# A minibinder for a Peniophora DRBM domain

A histidine, with a ring that can both stack and hydrogen-bond, lies on a strand beside a helix in our target, a DRBM domain-containing protein from Peniophora sp. CBMAI 1063. The binder is a 91-residue miniprotein. All structures and binding outcomes here are computer predictions rather than measurements.

Target sequence: MSSEYQEGIDYIMLLNNNLGRTRQLQGFQWQLTQNGPPNAPVHHAIALLNGQVIGHSEGKSRNAAKRRAAFFALVHLRHL

Starting binder: SEERRERRRRAAAAVREALRRFREGGGLMEAVMAALVAMPARPSVRELREFIRLLRRMLRMKLTPMERRYARFWLRELERRLAEAEAEAAQ

Here is the predicted structure of the unmutated complex.
Amino acid sequence: MSSEYQEGIDYIMLLNNNLGRTRQLQGFQWQLTQNGPPNAPVHHAIALLNGQVIGHSEGKSRNAAKRRAAFFALVHLRHL
Amino acid sequence: SEERRERRRRAAAAVREALRRFREGGGLMEAVMAALVAMPARPSVRELREFIRLLRRMLRMKLTPMERRYARFWLRELERRLAEAEAEAAQ
Repeated sequence: MSSEYQEGIDYIMLLNNNLGRTRQLQGFQWQLTQNGPPNAPVHHAIALLNGQVIGHSEGKSRNAAKRRAAFFALVHLRHL
Repeated sequence: SEERRERRRRAAAAVREALRRFREGGGLMEAVMAALVAMPARPSVRELREFIRLLRRMLRMKLTPMERRYARFWLRELERRLAEAEAEAAQ
């Protein structure tokens, strides 16, 4: 069993599927921000469910940040 | 420079604010996230050490499984960045 982040897993899809099965998609949203210079940006992805932060990470791209934030959200929702 | 001093003040303030929010019963992820978002993209050795001390303090407390994984991930990541920053300073 891996409790660690794995690069090949589509955590964004897994999170969406979980939220759909539990009928929580209506209350879910991404908040995306970025800082740093344009040639080396740092992206932040924040997963919010009913206004509560359930996952967050940063990454070298928007999707990298979202993938790791989704991993933490799945841990929060007790699916990992 | 003035920009460097301002960045240092923001980083120190962010770490202090994260601890305050956590002590007041705020969530660990919200506190750490706020500090990370407020930090400069390339923090100094001093800023990294301060943040690592914060994470180590939080990890000695009773945490949920999600909080513990999140804090341990960022501790590992910041320790990696600290090692890189220290190596660059030694050149």

Mutations are always in the binder. Each mutant is compared with the baseline, the best design up to that point.

## The edges of the site

Binder R69, in helix 4, rests against target S3 and V75. Would R to W at position 69 leave binding unaffected?

Prediction: No, binding drops. The mutant finds no reliable placement on the target, perhaps because a rigid indole fits poorly where a flexible polar chain lay.

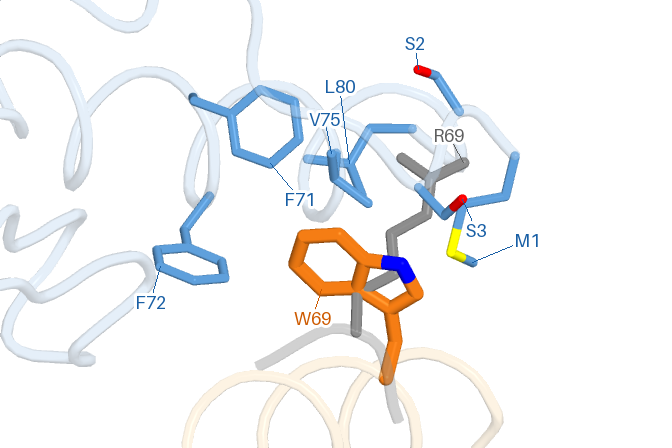
R to W at position 69 near target S3, F71 and V75, with the old side chain gray, the new one orange and target residues blue. Dashes in these pictures mark polar contacts in a single prediction; the text goes by what most predictions agree on, which may be fewer bonds.

Loop residue A41 only grazes target G36 and V42. Does binding survive A to Q at position 41 intact?

Prediction: No, it weakens sharply, and no dependable complex emerges. Such faint contacts explain little, though there may be room for only a small side chain.

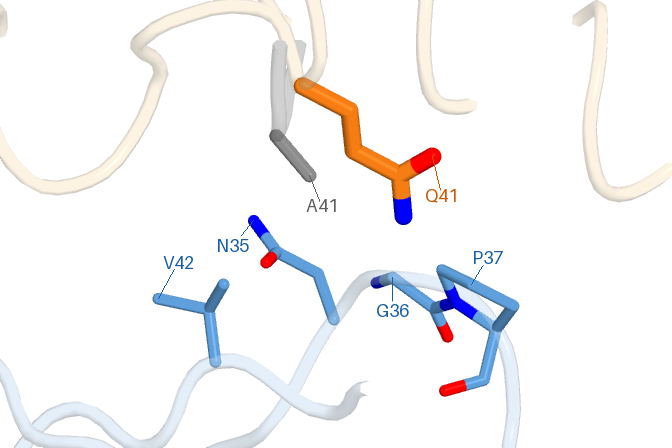
A to Q at position 41, with target N35, G36 and V42.

## Helix 2 and the target's sheet

M29 lies along target V53, I54, G55 and H56. Is M to S at position 29 likely to harm binding?

Prediction: Yes, it is likely harmful, leaving the binder's placement uncertain. Serine is probably too short and polar to cover this stretch.

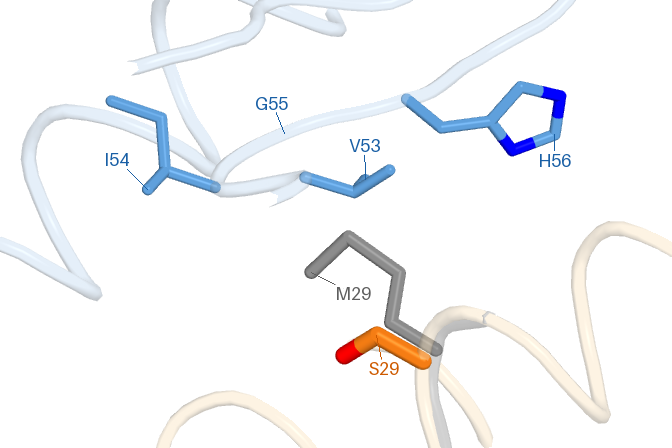
M to S at position 29, with target V53 through H56.

M33 nestles against target I46, V53 and H56. After M to L at position 33, does the binder bind more or less avidly?

Prediction: Much less avidly, it seems, with no convincing docked arrangement. Both residues are hydrophobic, so leucine's particular shape may be the problem.

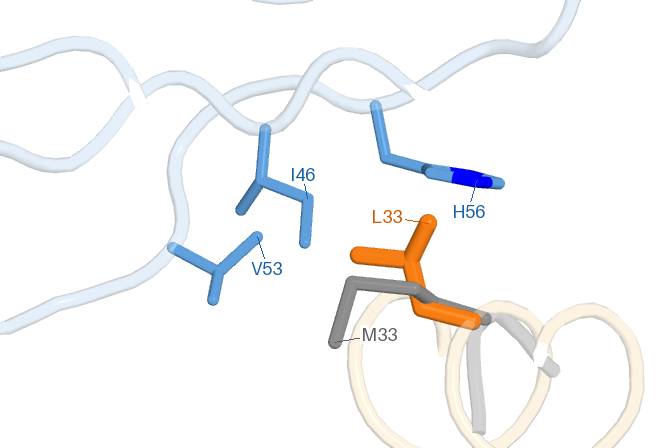
M to L at position 33, with target I46, V53 and H56.

## Helix 4 and the binder's loop

P65, in helix 4, makes no lasting contact with the target. What does P to K at position 65 do to complex formation?

Prediction: Complex formation is favored, and K65 joins the baseline. It hydrogen-bonds to the backbone of target L80, so the gain plausibly comes from a reach and a donor group that proline lacks.

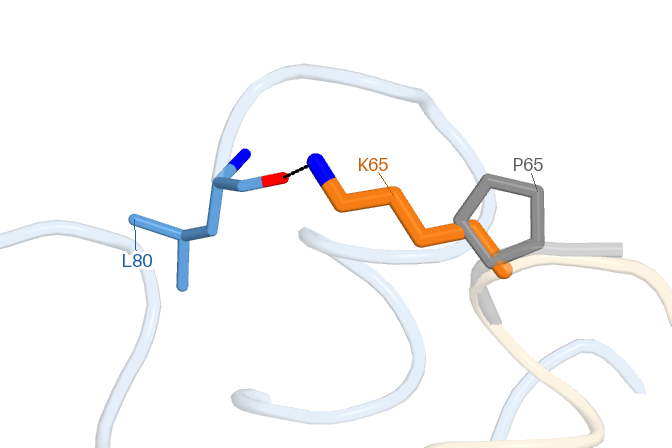
P to K at position 65, with target L80.

Loop residue M39 just brushes target N35. Is it true that M to V at position 39 would make no difference to binding?

Prediction: No, binding falls steeply, and the complex cannot be placed with confidence. The slight contact does not explain this; a beta-branched residue might distort the loop.

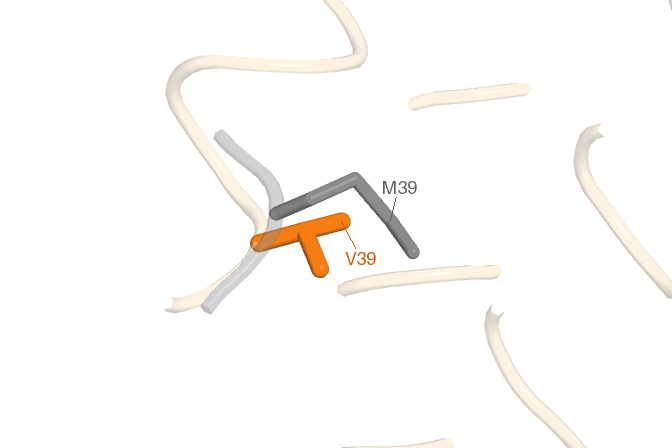
Close-up of M to V at position 39, with no target residue near enough to draw.

In the current baseline, R69 touches target S3 and V75 and hydrogen-bonds to the S3 backbone. Does binding withstand R to Q at position 69?

Prediction: Yes, and it improves, so Q69 is carried forward. Glutamine keeps the backbone bond and the V75 contact. A smaller polar chain apparently suits this spot, with no need for positive charge.

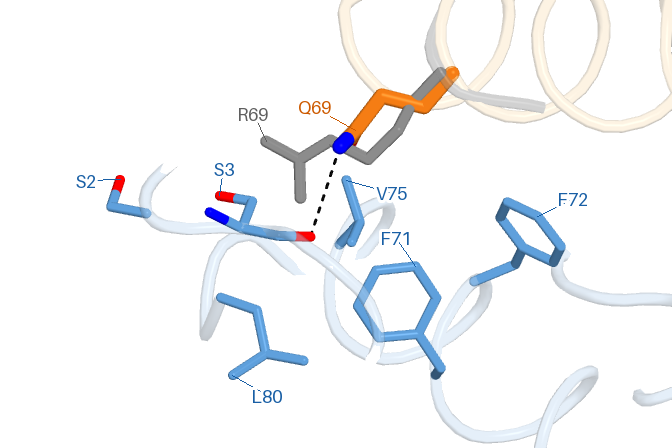
R to Q at position 69, with target S3, F71 and V75.

M66 leans on V75 and H76 in the target's helix. Should we expect M to S at position 66 to hurt binding?

Prediction: No, it is likely beneficial, and S66 enters the baseline. Serine touches the same residues, while binder M29 loses contact with target H56. The contacts offer no clear reason, though less bulk may let the helices settle together.

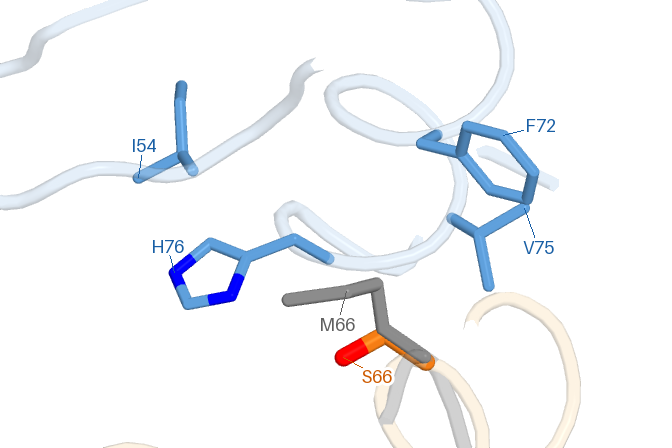
M to S at position 66, with target F72, V75 and H76.

## Around the target's H56 and E58

L36, in helix 2, barely reaches target H44, H56 and E58. With L to R at position 36, is binding more or less avid?

Prediction: Apparently neither, so the baseline keeps L36. Arginine forms a salt bridge with E58, and binder A41 meets target N35, but binder V37 leaves target H44. These changes may cancel, or an exposed ion pair may simply add little.

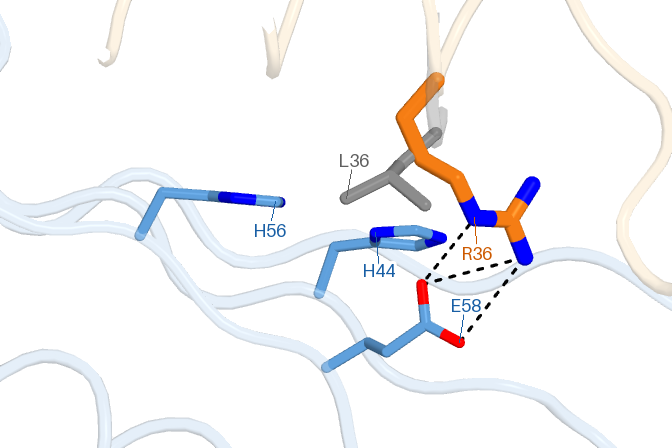
L to R at position 36, with target H44, H56 and E58.

Y70, in helix 4, sits against target H56 and F72 and hydrogen-bonds to H56. How does Y to F at position 70 affect complex formation?

Prediction: Complex formation is strongly disfavored, with no trustworthy binding mode. Only the hydroxyl is removed, which suggests that its bond to H56 matters greatly.

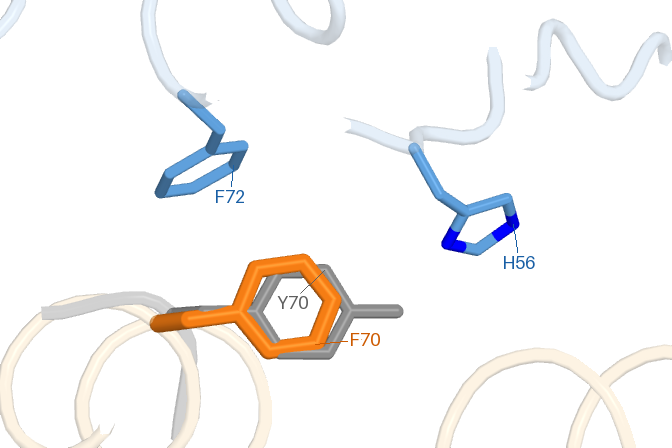
Y to F at position 70, with target H56 and F72.

Would binding be unaffected by Y to S at position 70, in the same spot against target H56 and F72?

Prediction: No, binding drops heavily, and the binder again has no settled position. Serine has a hydroxyl, but presumably cannot carry it as far as H56 or replace the ring against F72.

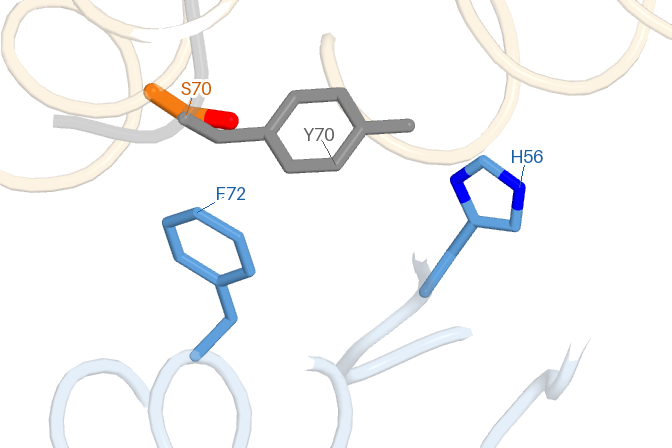
Y to S at position 70, with target H56 and F72.

M33 now contacts target I46 and H56, L36 skims H44, H56 and E58, and R81 in helix 4 forms a salt bridge with E58. Does binding survive M to V at position 33, L to Y at position 36 and R to K at position 81 together?

Prediction: Yes, and it improves greatly, so all three pass into the baseline. V33 and K81 keep their predecessors' contacts, while Y36 lies against H44, H56 and E58 and hydrogen-bonds to E58. Binder E30 gains a hydrogen bond to the target's V53 backbone, binder A41 meets target N35 and V42, and binder M29 releases target I54 and G55. The tyrosine may fill space that leucine left open, but no single mutation can be credited.

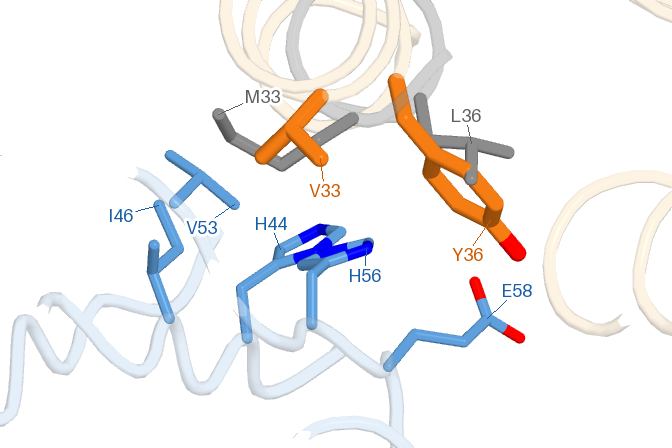
M to V at position 33 and L to Y at position 36, with target H44, I46, H56 and E58.

W74, in helix 4, covers target S57 and E58. Is W to Q at position 74 likely to damage binding?

Prediction: Yes, it is likely harmful. Glutamine only grazes H56. Binder Y36 loses its hold on E58 and binder E30 its bond to V53, although M29 regains I54 and G55. The broad indole may brace the surrounding contacts.

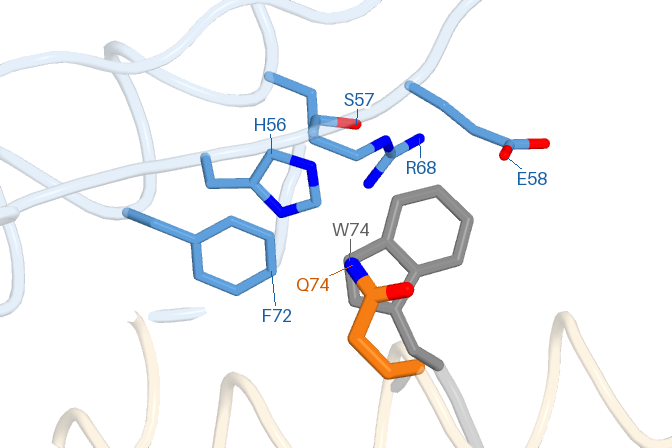
W to Q at position 74, with target H56, S57 and E58.

Y70 still touches target F72 and bonds to H56. After Y to V at position 70, does the binder hold the target more or less avidly?

Prediction: Far less avidly, it seems, and no credible complex forms. Valine offers neither ring nor hydroxyl, and the substitutions here together suggest that both are needed.

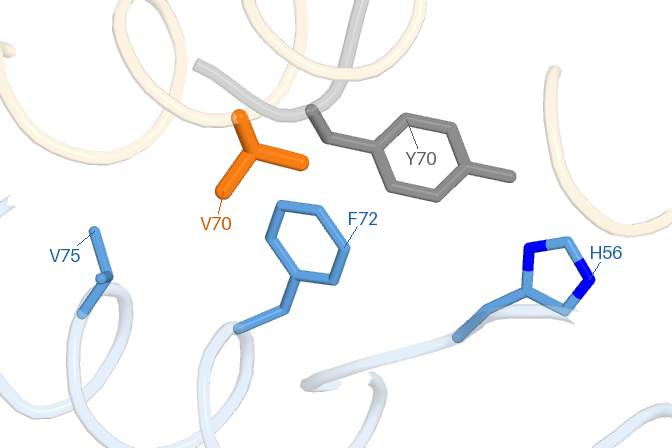
Y to V at position 70, with target H56, F72 and V75.

## Across the sheet and the target's helix

V37 in helix 2 touches target H44, F73 in helix 4 meets R68 and F72, and W74 covers S57 and E58. What happens to complex formation with V to T at position 37, F to M at position 73 and W to K at position 74?

Prediction: It is strongly disfavored. T37 has no stable contact, M73 shifts to F71 and F72, and K74 only skims H56, S57 and E58. Binder M29 regains I54, but Y36 loses its bond to E58, K65 its contact with V75, and Q69 its contact with F71. Losing the indole probably contributes, as with glutamine, but the three effects cannot be separated.

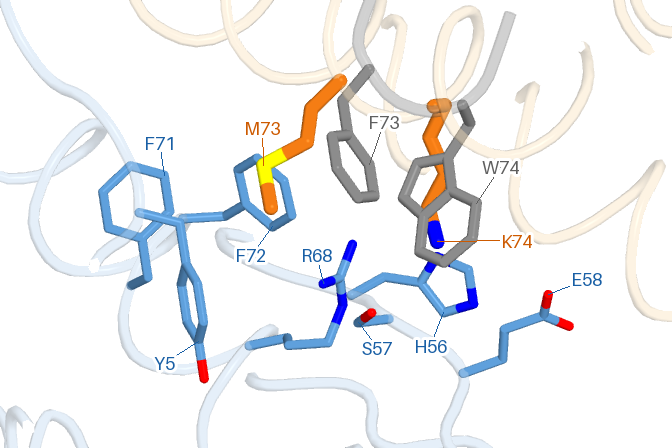
F to M at position 73 and W to K at position 74, with target S57, E58, R68, F71 and F72.

Q69 hydrogen-bonds to the target's S3 backbone and now touches F71. Is it true that Q to E at position 69 would leave binding as it is?

Prediction: Yes, binding is essentially unaffected, and the baseline keeps Q69. Glutamate only brushes S3, F72 and V75, so the backbone bond seems dispensable. Modest size may matter more here than charge.

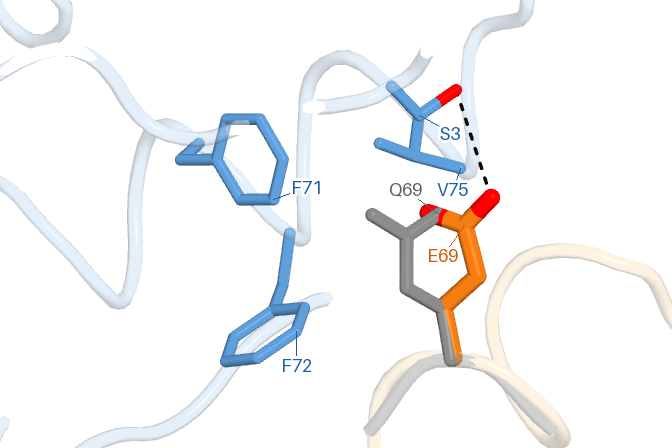
Q to E at position 69, with target S3, F71, F72 and V75.

## What the target wants

The best design carries V33, Y36, K65, S66, Q69 and K81. Its interface is modelled with confidence, and it is predicted to bind far better than the start.

Final binder: SEERRERRRRAAAAVREALRRFREGGGLMEAVVAAYVAMPARPSVRELREFIRLLRRMLRMKLTKSERQYARFWLRELERKLAEAEAEAAQ

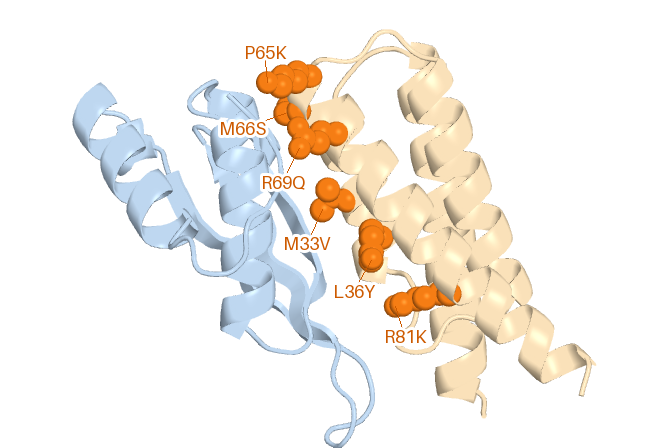
The whole final complex, with the target pale blue, the binder pale orange and side chains that differ from the start as orange spheres.

The predictions favor a core built around target H56, F72 and E58. Binder position 70 calls for tyrosine, apparently for both ring and hydroxyl, and position 74 for tryptophan's broad face over S57 and E58. Binder F73 and V37 contact the target's helix and H44 respectively, though neither is tested alone.

Along the sheet, they favor methionine at binder position 29 and the combination of V33, Y36 and K81, which puts a hydrophobic group on target I46 and polar partners on E58. At the rim, they prefer lysine at position 65, which finally bonds to target S3 and touches V75, a small serine at 66, and a medium-sized polar chain at 69.

The predictions argue against replacing Y70 or W74, and against serine at 29, leucine at 33 and tryptophan at 69. They also favor leaving binder loop residues M39 and A41 alone, however slight their starting contacts look.